# A nanobody against an Actinoplanes GyrI-like domain

The starting design was a nanobody that lay across the strands and neighbouring loops of a GyrI-like small molecule binding domain-containing protein from Actinoplanes.

Target sequence: MEWLVMDEPRQDDDVAAVCIGGNSEAEVFNRAAQWIAKNDGSVEIQALHWQRVSRQPYPGRPVFEMHIYFEPQ

Starting nanobody: QVQLQESGGGLVQAGGSLRLSCAASERTSGIATMGWFRQAPGREREFLAQIYWFDGGTYYAESVKDRTTISRDNAKNTVYLEMNNLNADDTGIYFCAAEILNPRNPGEEETYWGQGTQVTVSS

Structure prediction before any mutation:
Amino acid sequence: MEWLVMDEPRQDDDVAAVCIGGNSEAEVFNRAAQWIAKNDGSVEIQALHWQRVSRQPYPGRPVFEMHIYFEPQ
Amino acid sequence: QVQLQESGGGLVQAGGSLRLSCAASERTSGIATMGWFRQAPGREREFLAQIYWFDGGTYYAESVKDRTTISRDNAKNTVYLEMNNLNADDTGIYFCAAEILNPRNPGEEETYWGQGTQVTVSS
């Protein structure tokens, strides 16, 4: 699984991100919690970004997203 | 800069299947989703399928979900589209799209499009 790694000298650039989407707020939060629980001790959560996807121009695409930003340990 | 390369288009017989692939450029990271769209002559671009890159969650347009499969190979940064039981209405240009996150700026994302690959369904 490829993670985004930022290679900057003199800084900790090992921040990565995952995106969880869905059509139910509860579904997305539950899946995010399950992912965090599975990776407990393996990652340090840096930020969570929740959004209702404003760019939903096409039927069938998810309406909610959570982005989880973290450092692998 | 992200570059997307579609392949697998061409002429297909009615009742047949299409199998497309789209590879993101070798060093692409931060993929949130990849997906497929199409545009028939004289029509608006239509969403077909999307896969969430990390957890593999898939989403389909209702009109095609019964005959369409999206899948991925994370190691190759490649997304695939299979659609069965084709008919003339499936003729058009098929586009790959990727949504890319920027972990340094949470909430920031950008959508990239491939150049498209023509699929023509003949009787």

Numbering runs sequentially along each chain, not by an antibody scheme. In the binder's CDR2, Tyr52 covered the target's Cys19 to Gly21, with Phe54 and Tyr59 nearby. CDR3 laid Leu101, Pro103 and Pro106 around target Ala17, His67 and Tyr69, while framework Phe37 and Phe47 met the target loop bearing Tyr58.

All structures and effects on binding described here came from computation, not experiment. Each variant was built on, and compared with, the best design so far, called the baseline.

## The binder loops over the target strands

The first variant was Ser29Ala + Phe54Asp + Pro106Ile. Ser29 had no lasting contact, Phe54 rested against target Val18 and Trp35, and Pro106 against Ala47 and Tyr69. Computed binding went up, and all three swaps entered the baseline. Asp54 stayed on Val18 and hydrogen-bonded to Trp35, Ile106 additionally reached target His49, and binder Arg104 gained a salt bridge to target Asp13. Any of these gains could have contributed.

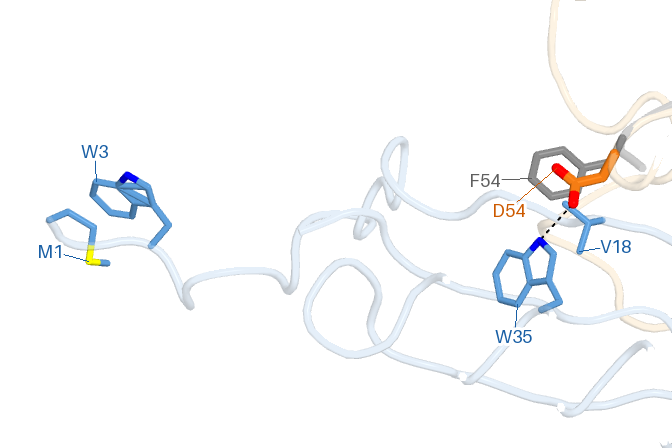
Phe54Asp, with the old side chain gray, the new one orange, and target Met1, Trp3, Val18 and Trp35 blue. Dashes in these pictures mark polar contacts in a single prediction; the text follows the consensus of the predictions, so the two can differ.

Tyr52Leu + Leu101Tyr + Arg104Ser altered both loops. Tyr52 had covered target Cys19 to Gly21 and Pro62 and hydrogen-bonded to Glu65; Leu101 had touched Ala17 and His67, and Arg104 had paired with Asp13. The combination was predicted to be severely damaging, and no reliable pose emerged. Shrinking one interface residue while enlarging another may have spoiled the fit.

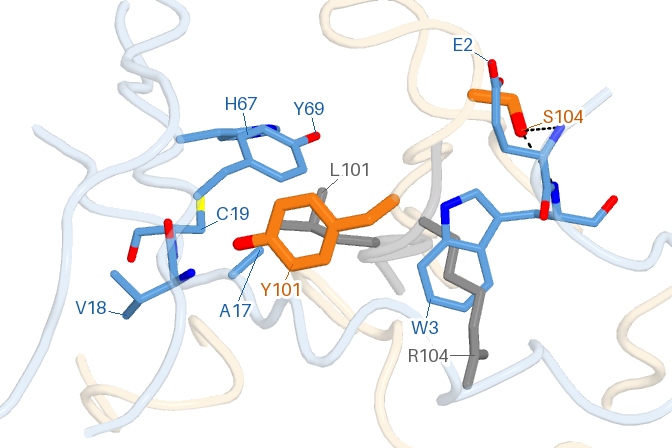
Leu101Tyr and Arg104Ser, with target Glu2, Trp3, Ala17, Val18, Cys19, His67 and Tyr69.

Asp54Phe + Tyr59Arg restored the ring beside target Val18 and Trp35 and replaced a tyrosine that touched target Pro62 and hydrogen-bonded to Arg31 and the Gly21 backbone. This variant came out far behind in the prediction. The binder shifted, and although Phe54 contacted target Val18, Ile20 and Trp35, Arg59 kept only Pro62. Losing Tyr59 seemed the likelier cause, perhaps aggravated by placing a positive charge near target arginines.

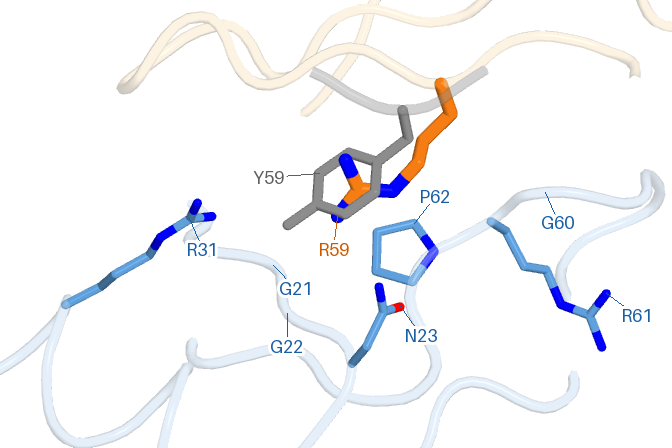
Tyr59Arg among target Gly21, Arg31, Gly60, Arg61 and Pro62.

Arg104Lys changed only the binder's partner for target Asp13. The swap was predicted to be neutral and was not kept. Lysine formed a salt bridge with neighbouring Asp12 instead, suggesting that either acidic partner served about equally well.

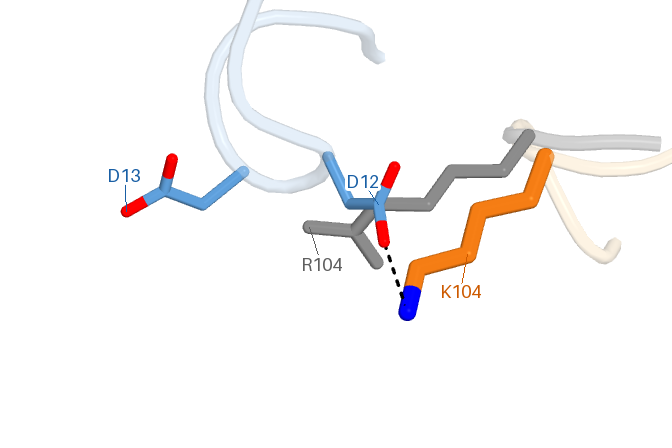
Arg104Lys beside target Asp12 and Asp13.

## Around target Gly21, Trp35 and Tyr69

In Tyr59Gln + Gly107Ile, both old residues had made hydrogen bonds: Tyr59 to target Gly21 and Arg31, and Gly107, through its backbone, to target Tyr69. Computed binding fell sharply, and the binder could not be placed with confidence. Glutamine lacks a broad ring and isoleucine restricts the backbone, so either might have been responsible.

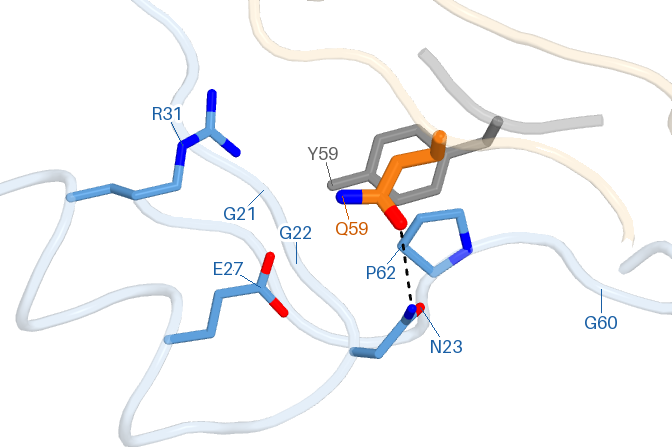
Tyr59Gln near target Gly21, Asn23, Glu27, Arg31 and Pro62.

Gly30Ser + Asp54Tyr + Asn105Asp involved a glycine without a steady partner, the aspartate at target Val18 and Trp35, and an asparagine that grazed target Tyr69. The set was predicted to be tolerated, without displacing the baseline. Ser30 brushed target Ala16 and Ala17, Asp105 remained marginal, and Tyr54 touched only Val18. The hydrogen bond to Trp35 therefore appeared dispensable.

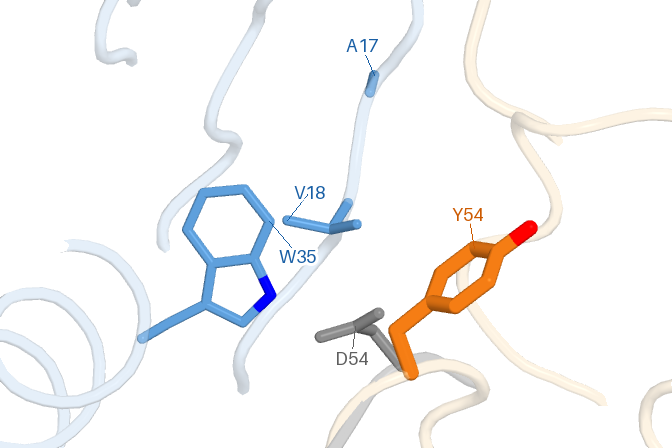
Asp54Tyr with target Ala17, Val18 and Trp35.

Asp54Tyr + Gly107Pro paired the same swap beside target Val18 and Trp35 with replacement of the glycine bonded to target Tyr69. This design was predicted to bind more weakly. Tyr54 touched both Val18 and Trp35. Pro107 met target His49 but lost the backbone bond, and binder Ile106 left Ala47 and His49. Since Tyr54 had been tolerated in other company, the proline was the stronger suspect, probably because it reshaped CDR3.

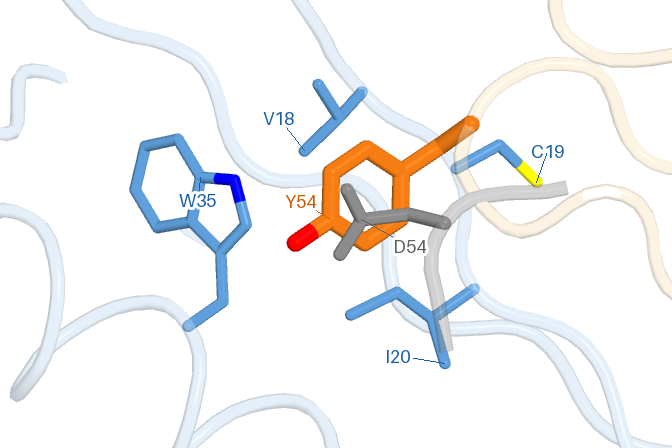
Asp54Tyr with target Val18, Cys19, Ile20 and Trp35.

Tyr59Ser, made alone, removed the phenol that linked target Gly21, Arg31 and Pro62. It was predicted to be strongly deleterious. Ser59 bonded to the target's Gly60 backbone instead, the pose moved, and binder Phe47 and Gln50 lost hold of target Arg61. A hydroxyl on a short side chain apparently could not replace the reach and surface of tyrosine.

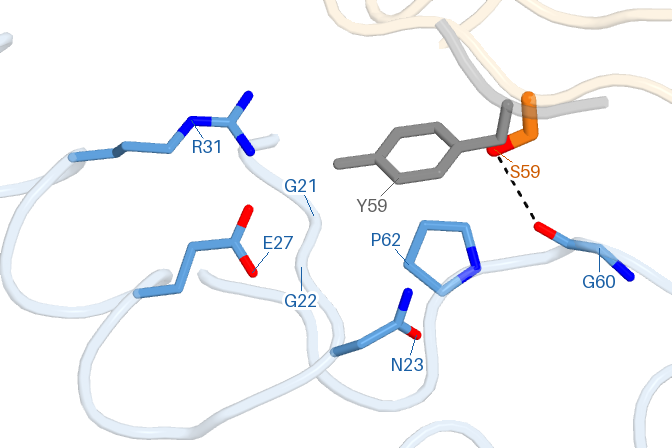
Tyr59Ser near target Gly21, Arg31, Gly60 and Pro62.

## Around target Arg31, Arg61 and Glu65

Tyr59Ser + Glu109Tyr repeated that swap and also replaced a binder glutamate lying near the like charge of target Glu65. Computed binding went down, though less steeply than with Tyr59Ser alone. Ser59 again bonded to Gly60, while Tyr109 hydrogen-bonded to target Arg61 and Glu65 and leaned on His67. Exchanging repulsion for these contacts probably offset part of the loss.

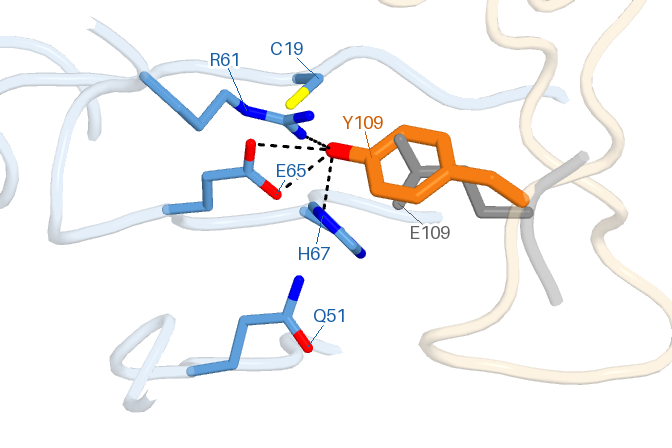
Glu109Tyr with target Cys19, Gln51, Arg61, Glu65 and His67.

Gly30Ala + Tyr52Phe + Ile106Pro changed a glycine with no stable contact, the tyrosine bonded to target Glu65, and the isoleucine on target Ala47, His49 and Tyr69. The variant came out level in the prediction, and the baseline stood. Phe52 preserved the ring's packing without the hydrogen bond, Pro106 gave up His49, and Ala30 found no partner. The ring at 52 seemed more important than its hydroxyl, although new contacts, including binder Glu109 with target Gln51, could have masked a cost.

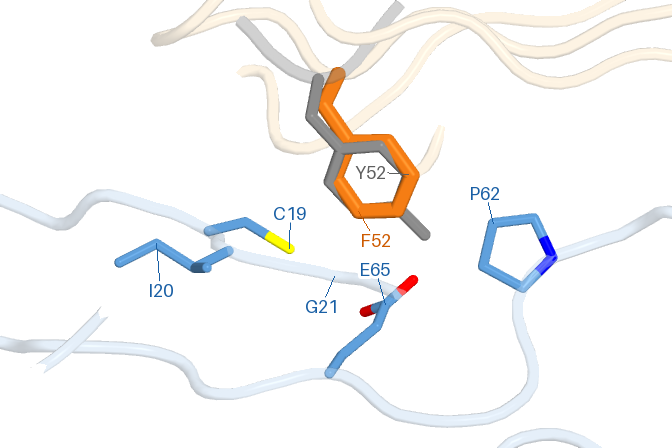
Tyr52Phe against target Cys19, Ile20, Gly21, Pro62 and Glu65.

Next came Gly30Trp + Asp55Tyr + Gly107His. Gly30 was unengaged, Asp55 only skimmed target Ile20 and Arg31, and Gly107 held its bond to Tyr69. The variant was predicted to be damaging. Trp30 reached target Val15 to Ala17, and Tyr55 bonded to Gly21 and Arg31, but His107 lost the Tyr69 bond. The binder also shifted, shedding framework contacts with target Tyr58 and Arg61. The added aromatic contacts apparently failed to repay these losses.

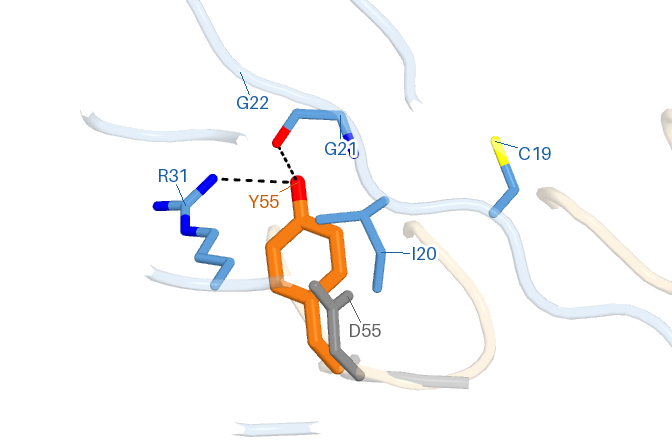
Asp55Tyr beside target Cys19 to Gly22 and Arg31.

Tyr52Leu + Tyr59Thr + Gly107Asp replaced both tyrosines around target Gly21 and Pro62, together with the glycine at target Tyr69. The design was predicted to bind far more weakly. Its placement was too uncertain for contacts to be read, but the result agreed with earlier losses involving these positions.

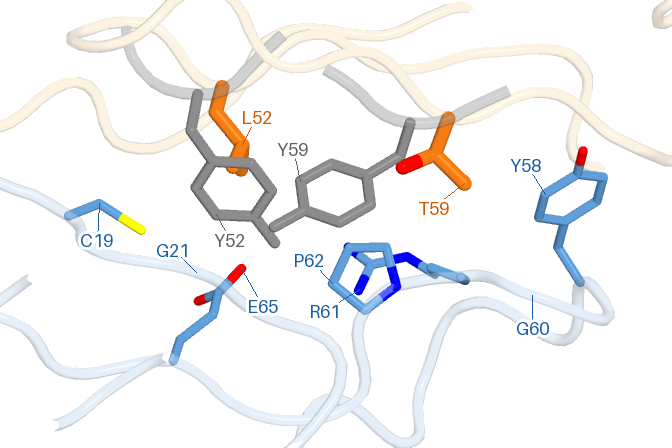
Tyr52Leu and Tyr59Thr with target Cys19, Gly21, Tyr58, Arg61, Pro62 and Glu65.

Gln50Tyr + Tyr52Asn + Gly107Thr exchanged residues that had hydrogen-bonded to target Arg61, Glu65 and Tyr69, respectively. Computed binding dropped a long way. In an altered pose, Tyr50 engaged target Tyr58, Gly60 and Arg61, but Asn52 scarcely reached Pro62, and Thr107 traded the Tyr69 bond for contact with His49. Loss of the broad ring at 52 and of the backbone bond plausibly outweighed the gains.

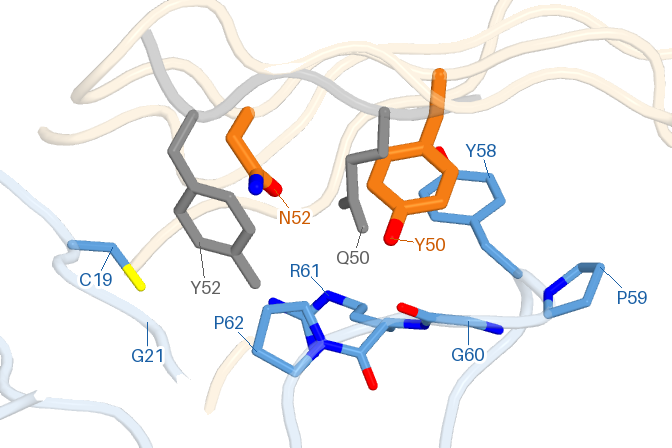
Gln50Tyr and Tyr52Asn with target Cys19, Gly21 and Tyr58 to Pro62.

## The surface from target Val15 to Cys19, and the periphery

Ala32Leu + Arg104Leu + Ile106Val changed the alanine against target Cys19, the arginine paired with Asp13, and the isoleucine over Ala47, His49 and Tyr69. The set was predicted to be highly deleterious and gave no trustworthy pose. Proline had been tolerated at 106, so crowding at 32 or lost charge at 104 seemed more plausible, though neither was isolated.

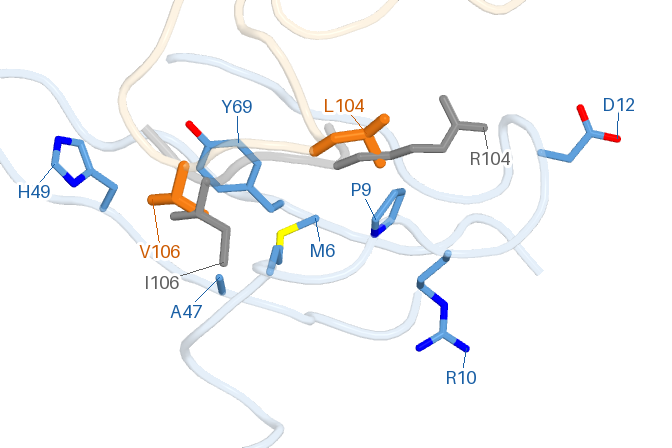
Ile106Val and Arg104Leu with target Met6, Pro9, Arg10, Asp12, Ala47, His49 and Tyr69.

Ala29Ser + Pro103Leu restored the original serine at a noncontacting position and replaced a proline resting on target Val15 and Ala16. The pair was predicted to be advantageous and was carried forward. Leu103 extended the contact to target Ala17, while Ser29 remained unengaged. Fuller coverage of this nonpolar patch was the likely reason. The salt bridge from binder Arg104 to Asp13 disappeared, suggesting that it was not essential.

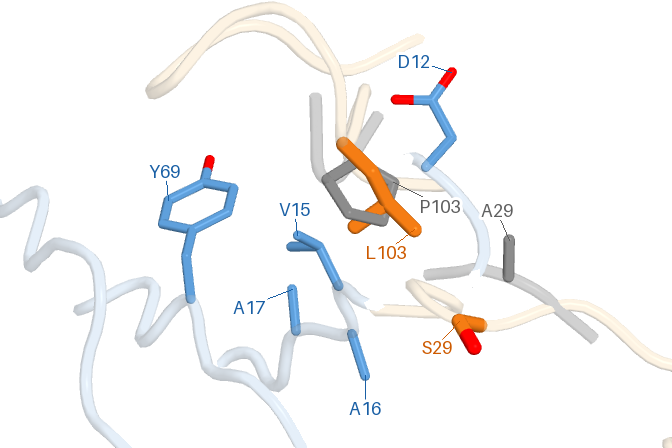
Pro103Leu and Ala29Ser, with target Asp12, Val15, Ala16, Ala17 and Tyr69.

Thr58Ala trimmed a binder residue that had no persistent contact with the target. It came out ahead in the prediction and became the baseline. Ala58 made no steady contact either, so direct interactions did not explain the gain. Elsewhere, binder Gln50 engaged target Tyr58 as Phe37 left it, and binder Tyr52 gained a hydrogen bond to target Arg61, perhaps reflecting a small adjustment of CDR2.

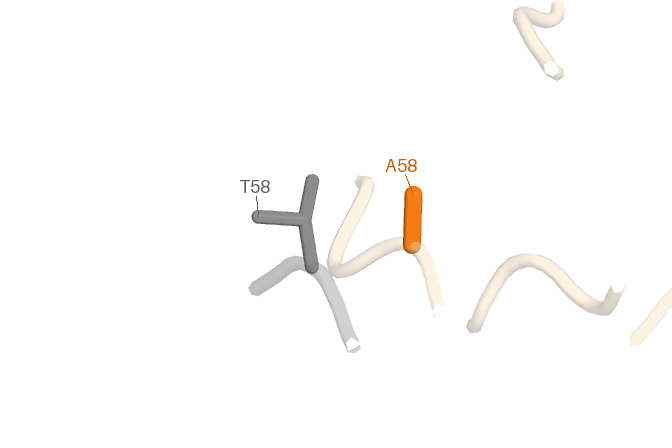
Thr58Ala, with no target residue near enough to be drawn.

## The interface as a whole

The best design carried Phe54Asp + Thr58Ala + Pro103Leu + Pro106Ile. It was predicted to bind much more tightly than the starting nanobody, with a confidently modelled interface.

Final nanobody: QVQLQESGGGLVQAGGSLRLSCAASERTSGIATMGWFRQAPGREREFLAQIYWDDGGAYYAESVKDRTTISRDNAKNTVYLEMNNLNADDTGIYFCAAEILNLRNIGEEETYWGQGTQVTVSS

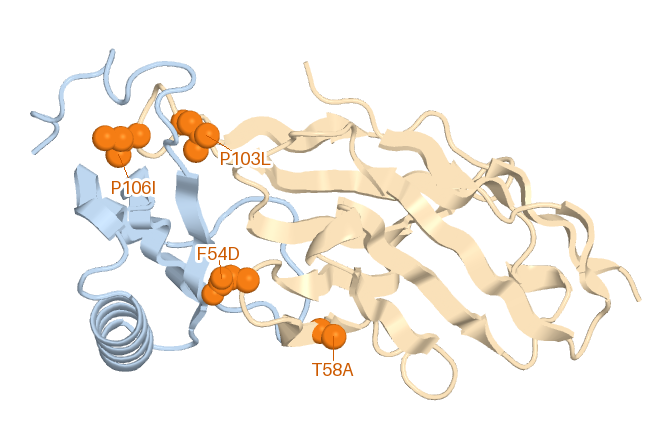
The final complex, with the target pale blue, the binder pale orange, and side chains that differ from the start as orange spheres.

The predictions favored aromatic rings at binder positions 52 and 59, around target Pro62. Phenylalanine was tolerated at 52 within a combination. Tyr59 had the clearest support, and its ring may have mattered most, since its earlier hydrogen bonds were absent from the final model. Position 54 accepted aspartate or tyrosine, and alanine was preferred to threonine at 58.

In CDR3, the favored design placed aliphatic side chains at 101, 103 and 106 over the target's strands and Val15, and kept Gly107 with its backbone bond to target Tyr69. Binder Glu99 paired with target Arg55 and Arg61, and Glu109 with Arg55, although neither was shown to be necessary.

Every variant that replaced Tyr59 or Gly107, or removed the ring at 52, fell behind, as did every variant that shifted the pose. The predictions thus favored preserving those residues and extending nonpolar contact where the binder already sat.